# Exploring a minibinder's interface with a CHAP domain-containing protein

The starting design is a 70-residue minibinder that rests three of its helices against the surface loops of its target, a CHAP domain-containing protein from Gammaproteobacteria.

Target sequence: MKETQKAILNVASKEVGKQEIPKGSNWGVHVQGYLKSVGITFPAAWCAAFVYWVLKQAELHKPVPRTGGVLRMWRETPAIHRVVDPQPGDVFIMDYGKGLGHTGFIERVEGTKLFTIEGNTNNEGSREGYEVARRVRERSKCVGFLRFW

Starting design: DYNDIPVTEEFVERKEFRKFLNRPIRYVEVGDAPPPSPEEQRLASVLYMKMFERFGVERVRKIVREVFDE

Co-folded model of the target and the binder:
Amino acid sequence: MKETQKAILNVASKEVGKQEIPKGSNWGVHVQGYLKSVGITFPAAWCAAFVYWVLKQAELHKPVPRTGGVLRMWRETPAIHRVVDPQPGDVFIMDYGKGLGHTGFIERVEGTKLFTIEGNTNNEGSREGYEVARRVRERSKCVGFLRFW
Amino acid sequence: DYNDIPVTEEFVERKEFRKFLNRPIRYVEVGDAPPPSPEEQRLASVLYMKMFERFGVERVRKIVREVFDE
């Protein structure tokens, strides 16, 4: 792996287990840090803010729009960063419809499965978002991938 | 003063929270609105904290989701 890939994943990995306080609030000291990195100072969905925050720690955030919106990040990031075949350190994008989406980092790819590090999710397999956690996602559920390394 | 806004059962029933939260939430989730001003964000934060204290986190999550129900 390139040093920039390692930097992204090292930063993201150190955050695993950090939670909303209280769970379900979209808030708490760690979540506030992620949201503040994109200029948000109230409780809000934070998976895109987490991605921006990680990239900022790795000093790879310059091409990324400073936003908490997943689909805004997808649309407004320059297209040169879009990739077809995901690799470790890439950002996945999911579109849930109605302007809502989800995003996180890919740690490992095994066939159709993406092993991820995500904000605003959980390690229990439910759809409730309250922590930074590792998940397994189906590649076919993603609308695209972004590469900043 | 943001402390003057009553966060009551009637406030929720009449959906008055929408006056303060719709635009900030649409900015974050949809991204089709301008960023809220620092003052709008402080108001949103204060109102969330008041709602959390009065109603608890789970009820607030349901209330806020109504922003998208039209």

The binder's Pro24, Val28, Gln41, Ala44 and Ser45 gather around target Phe42, with Val28 and Gln41 also supplying hydrogen bonds. Further along helix 3, binder Tyr48, Met49 and Phe52 cover target Pro43. From helix 4, binder Val57 and Arg61 meet the loop around target Gly24, while binder Glu29 and Phe68 both touch target Leu100.

All structures and binding effects here are computed, not measured. Each trial makes one mutation in the working design, meaning the best binder so far.

## 1. Gln41Arg

Does Gln41Arg do anything to predicted binding at all?

Result: Yes, it greatly weakens it in the model. In helix 3, Gln41 hydrogen-bonds to the backbone of target Gly39 and Thr41 and to the Thr41 side chain, while leaning on target Phe42. With arginine, the binder has no reliable placement. The longer, charged side chain probably cannot reproduce the amide's close polar fit.

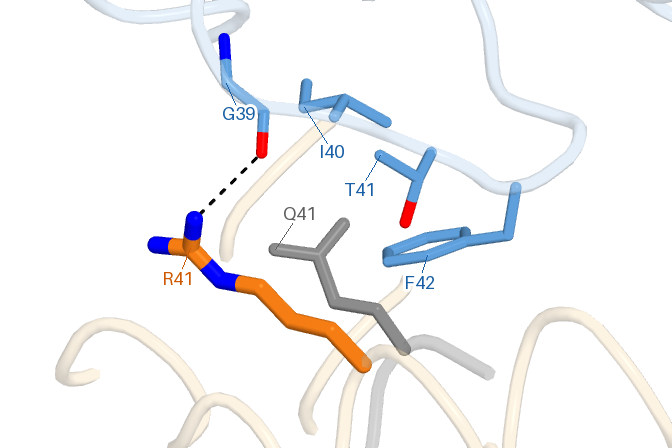
Gln41Arg beside target Gly39, Ile40, Thr41 and Phe42, with the old side chain gray, the new one orange and target residues blue. Here and below, any dashes link polar atoms that lie close in one sampled model; the description keeps to bonds found in a majority of the models.

## 2. Tyr27His

Imagine a binder that differs from the working design only by Tyr27His. How would its affinity compare?

Result: Predicted affinity is lower. Tyr27, in helix 2, rests on target Ile40. Histidine keeps that contact, adds target Phe42, Ala44 and Gly68, and hydrogen-bonds to the Gly68 backbone, but the binder sits differently. The local contacts do not explain the loss, so the new arrangement may fit less well overall.

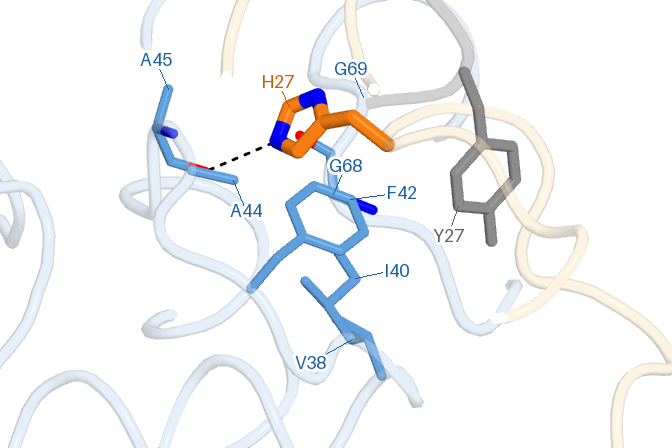
Tyr27His with nearby target residues, including Ile40, Phe42, Ala44 and Gly68.

## 3. Pro36Phe

Would Pro36Phe help or hurt the interaction with the target?

Result: It is predicted to hurt badly. Pro36 lies in the loop between helices 2 and 3 and only grazes target Phe42, yet phenylalanine leaves the binder's position uncertain. Proline's ring may hold the loop in a useful shape, or there may be too little room for a large side chain.

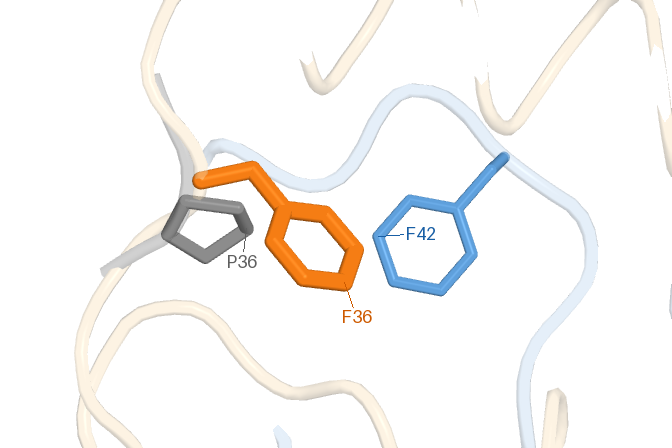
Pro36Phe near target Phe42, with the variant laid onto the earlier design's pose.

## 4. Tyr48Val

Does the Tyr48Val variant bind less or more avidly than the working design?

Result: Far less avidly, according to the prediction. Tyr48 in helix 3 lies against target Pro43, a favorable pairing of aromatic and proline rings. The valine variant yields no convincing complex. Valine is probably too short to cover the proline, and its branching near the backbone is less suited to a helix.

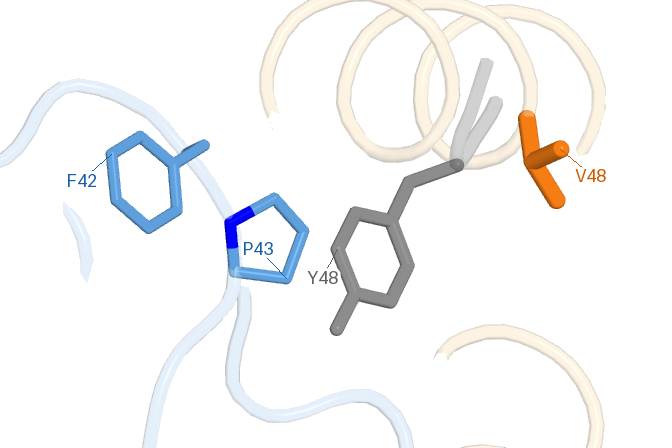
Tyr48Val beside target Phe42 and Pro43.

## 5. Gly31Glu

How would binding shift if the binder took on Gly31Glu?

Result: It is expected to weaken. Gly31, in a binder loop, only brushes target Arg72. Glutamate forms a salt bridge with that arginine and hydrogen-bonds to target Arg66 and Thr67, but the binder docks differently. The rearrangement, or the loss of glycine's backbone freedom, may cost more than the new bonds repay.

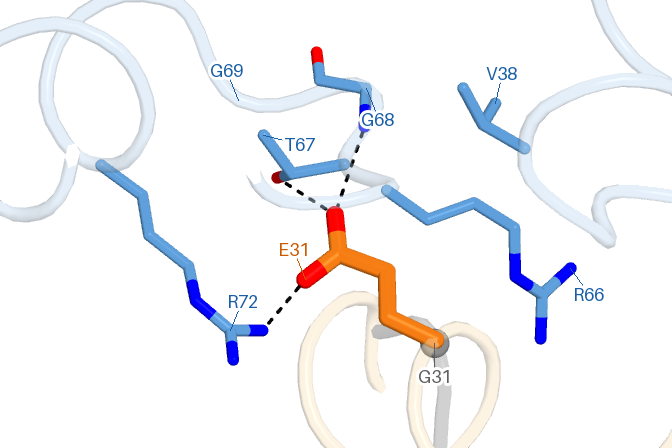
Gly31Glu near target Arg66, Thr67 and Arg72, with the old binder laid onto the new pose.

## 6. Pro36Leu

Does Pro36Leu make any difference to binding?

Result: Yes, predicted binding falls sharply. Proline's light touch on target Phe42 gives way to a complex that cannot be modelled with confidence. An aliphatic replacement thus fares as poorly as an aromatic one, suggesting that this binder loop needs proline's compactness or rigidity more than extra hydrophobic surface.

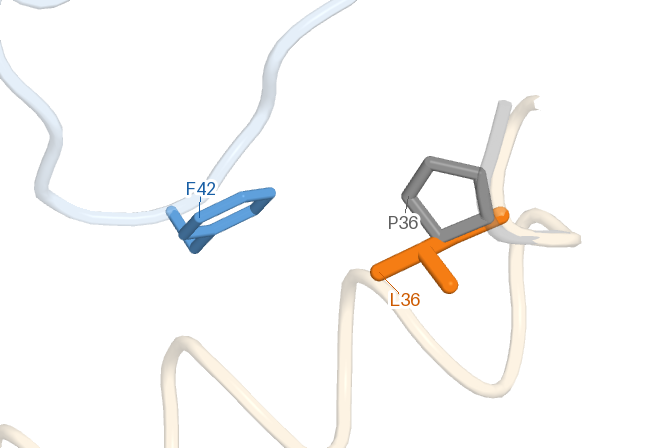
Pro36Leu near target Phe42, with the variant superimposed on the earlier design's pose.

## 7. Gln41Val

Suppose Gln41Val is the only change to the working design. How would affinity compare?

Result: Computed affinity is much lower. Valine's side chain cannot make glutamine's hydrogen bonds to target Gly39 and Thr41, and no dependable binding arrangement emerges. Taken with the arginine result, this suggests that the site requires both the reach and the hydrogen-bonding pattern of glutamine.

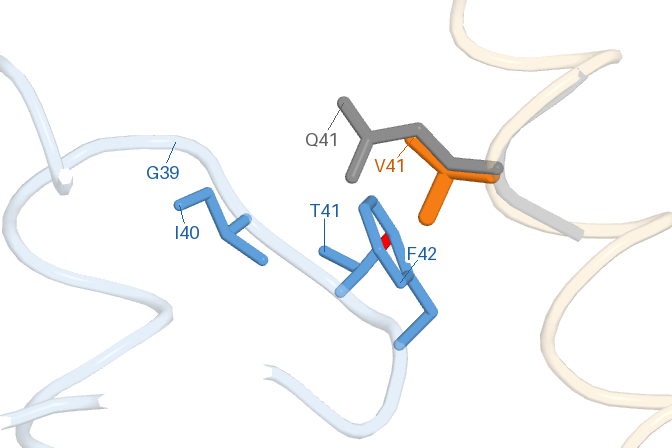
Gln41Val beside target Gly39 through Phe42, with the variant laid onto the earlier design's pose.

## 8. Lys15Pro

Would Lys15Pro help or hurt the interaction?

Result: It is predicted to help. Neither lysine nor proline at this helix 2 position makes a lasting contact with the target, so contacts do not explain the gain. Proline may restrict the local backbone in a way that favors the bound shape. Lys15Pro is carried forward in the working design.

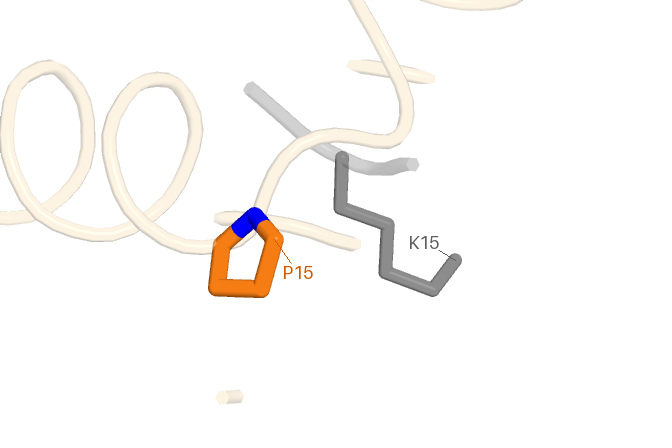
Lys15Pro with the old binder laid onto the new pose and no target residue close enough to be drawn.

## 9. Arg61Lys

Does the Arg61Lys variant hold the target less or more avidly than the working design?

Result: Less avidly, in the model. Arg61 in helix 4 sits against target Gly24, and lysine keeps both that contact and the positive charge. The contacts leave the loss unexplained, though arginine's broad, flat tip may suit this surface better, or reach nearby target Glu128 more easily.

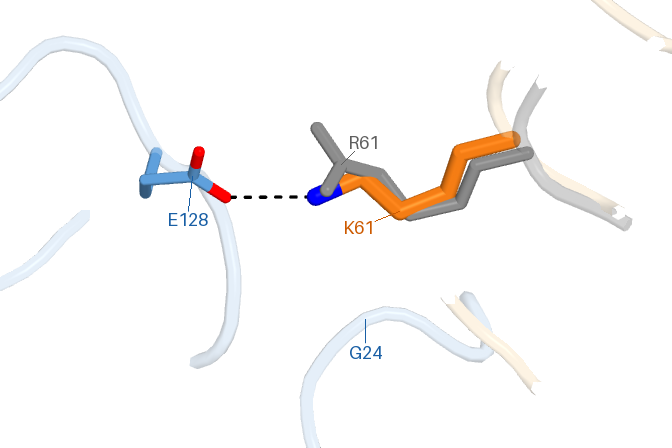
Arg61Lys with target Gly24 and Glu128.

## 10. Phe52Met

How would binding shift with Phe52Met?

Result: Modelled binding weakens. Phe52 in helix 3 touches target Ser25 and Pro43, whereas methionine reaches only Ser25. Both side chains are hydrophobic, but a flexible chain probably fills the space between these target loops less well than a rigid ring.

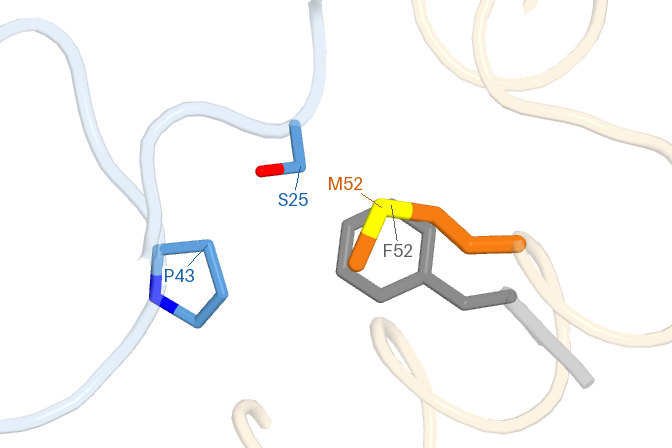
Phe52Met with target Ser25 and Pro43.

## 11. Glu29Pro

Does Glu29Pro affect binding at all?

Result: Yes, it is predicted to weaken it severely. Glu29 in helix 2 leans on target Leu100, while the proline variant cannot be placed reliably. Proline lacks a backbone NH and may distort the helix just where binder Val28 hydrogen-bonds to the backbone of target Gly69.

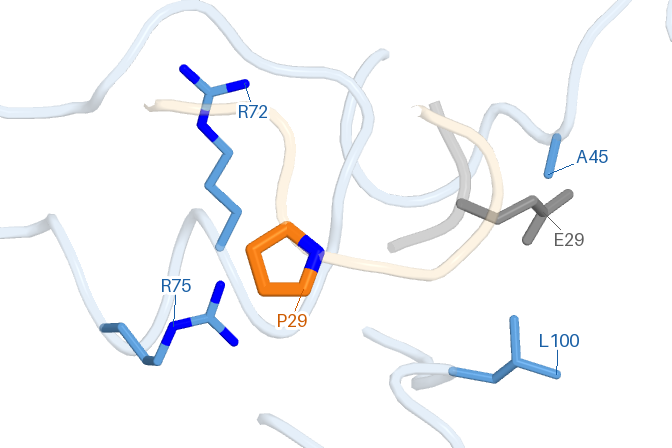
Glu29Pro near target Ala45, Arg72, Arg75 and Leu100, with the variant laid onto the earlier design's pose.

## 12. Arg61Pro

Picture the working design with Arg61Pro as its only difference. How would its affinity compare?

Result: Predicted affinity is far lower. Proline still touches target Gly24, but binder Val57 loses its contact with that glycine, and binder Met49 parts from target Pro43. Proline probably disturbs helix 4 and shifts neighboring parts of the interface. As with lysine, touching the glycine appears not to be enough.

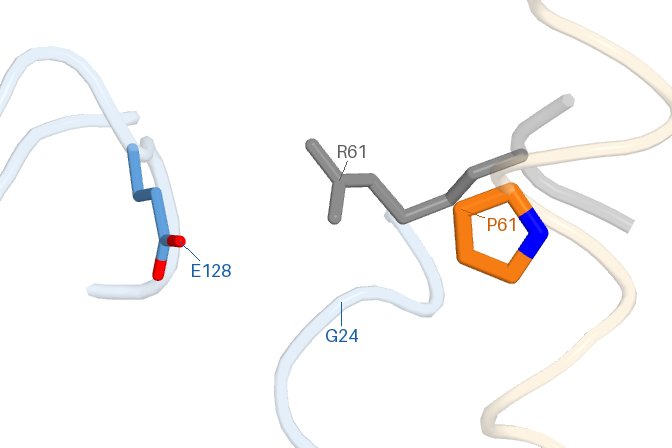
Arg61Pro with target Gly24 and Glu128.

## 13. Phe52Ser

Would Phe52Ser help or hurt the interaction with the target?

Result: It is expected to hurt a great deal. The ring that meets target Ser25 and Pro43 is gone, and the binder finds no well-defined seat. Small, polar serine causes a larger drop than methionine, suggesting that hydrophobic bulk matters here and that an aromatic shape adds to its value.

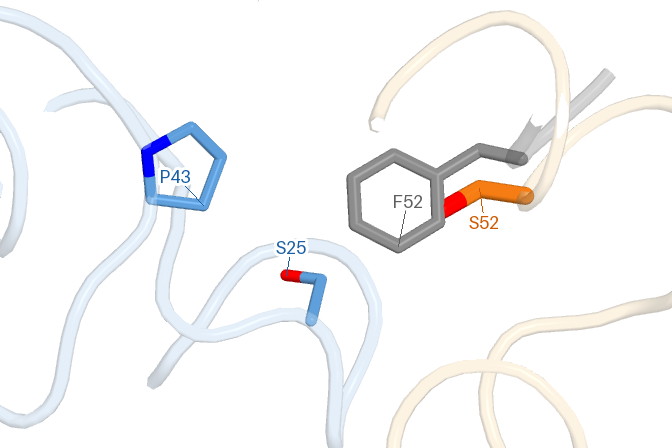
Phe52Ser with target Ser25 and Pro43.

## 14. Pro24Leu

Would the Pro24Leu variant bind less or more avidly than the working design?

Result: Far more avidly, by prediction. Both residues contact target Phe42 from helix 2, and with leucine, binder Glu29 also reaches target Ala45. Leucine may cover the aromatic ring better, and replacing proline may let the helix settle more closely against the target. Pro24Leu joins Lys15Pro in the working design.

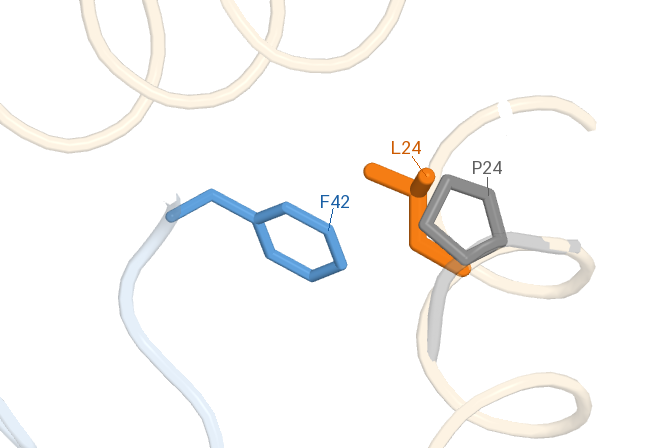
Pro24Leu beside target Phe42.

## 15. Val28Ile

How would binding shift if the binder took on Val28Ile?

Result: It is predicted to weaken. Val28 in helix 2 nestles among target Ile40, Phe42, Ala44 and Gly68. Isoleucine keeps the backbone hydrogen bond to target Gly69 but loses the Gly68 contact, and binder Glu29 no longer reaches target Ala45. The pocket seems too snug for an extra carbon.

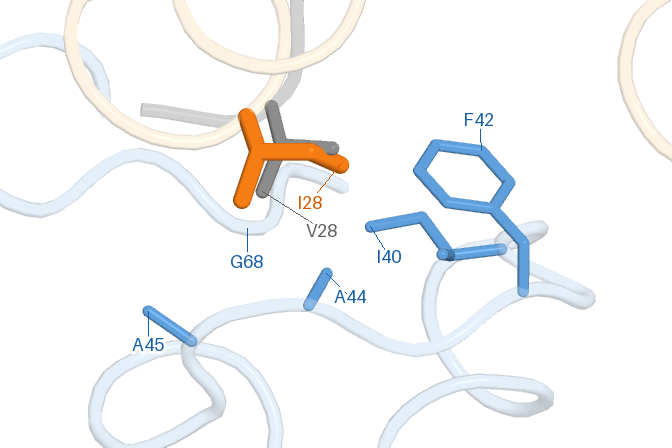
Val28Ile among target Ile40, Phe42, Ala44, Ala45 and Gly68.

## 16. Tyr48Phe

Does Tyr48Phe do anything to binding?

Result: Not really, it is neutral in the model. Phenylalanine rests on target Pro43 just as tyrosine does, although binder Pro36 loses its contact with target Phe42. Set beside the valine result, this suggests that the ring matters and the hydroxyl is dispensable. The working design keeps tyrosine.

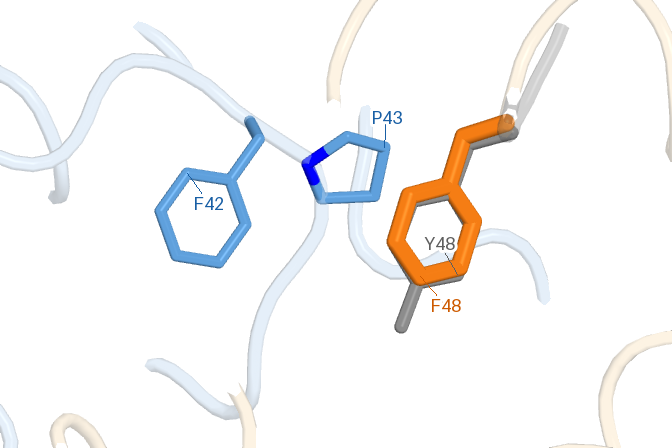
Tyr48Phe beside target Phe42 and Pro43.

## 17. Asp4Lys

Imagine a binder that differs from the working design only by Asp4Lys. How would its affinity compare?

Result: Predicted affinity is roughly unchanged. Position 4 lies in a loop near the binder's N-terminus, where neither residue keeps in touch with the target. That is probably why reversing the charge matters so little. The mutation is not carried forward.

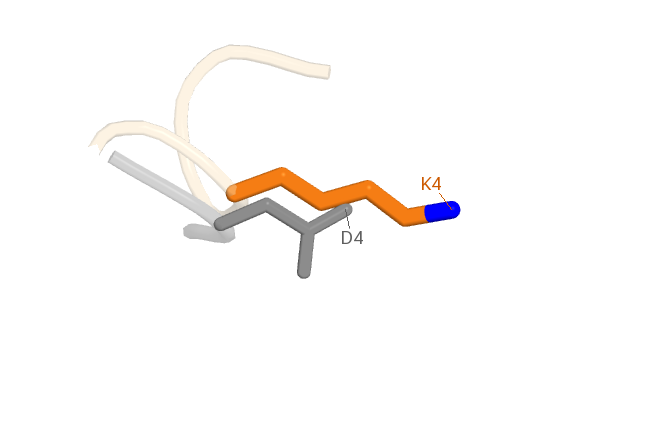
Asp4Lys, with no target residue close enough to be drawn.

## The resulting design

The best design overall carries Lys15Pro and Pro24Leu. It is predicted to bind far better than the starting design, and its interface is modelled with confidence.

Final sequence: DYNDIPVTEEFVERPEFRKFLNRLIRYVEVGDAPPPSPEEQRLASVLYMKMFERFGVERVRKIVREVFDE

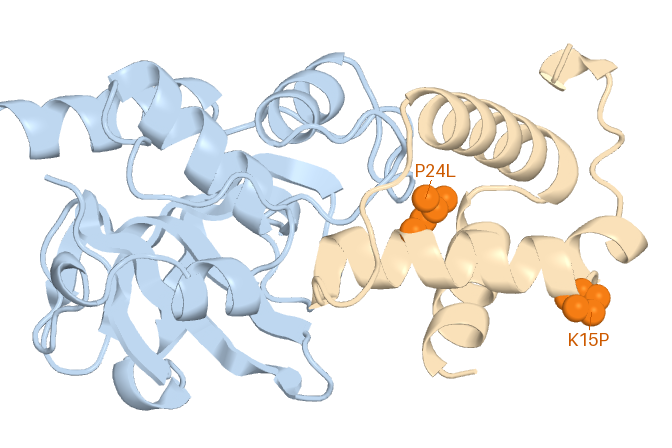
The whole final complex, with the target pale blue, the binder pale orange and the side chains changed by Lys15Pro and Pro24Leu as orange spheres.

## What this target wants from a binder

The predictions favor a close hydrophobic fit around target Phe42, with leucine at binder position 24 and valine, rather than the larger isoleucine, at 28. Hydrogen bonds accompany that packing, from the binder's Val28 backbone to target Gly69 and from binder Gln41 to target Gly39 and Thr41. Neither arginine nor valine can stand in for that glutamine.

Along helix 3, they favor aromatic rings: tyrosine or phenylalanine at binder position 48 against target Pro43, and phenylalanine at 52, which in the final design rests on target Ser25. At binder position 61 they prefer arginine, which in that design touches target Gly24 and forms a salt bridge with target Glu128.

Proline's value depends on its place in the binder. It is favored at 15 and in the loop at 36, but disfavored at 24, 29 and 61, where helices meet the target. The predictions also argue against shrinking the aromatic side chains, and against histidine at 27 or glutamate at 31, which gain local contacts but change how the binder sits.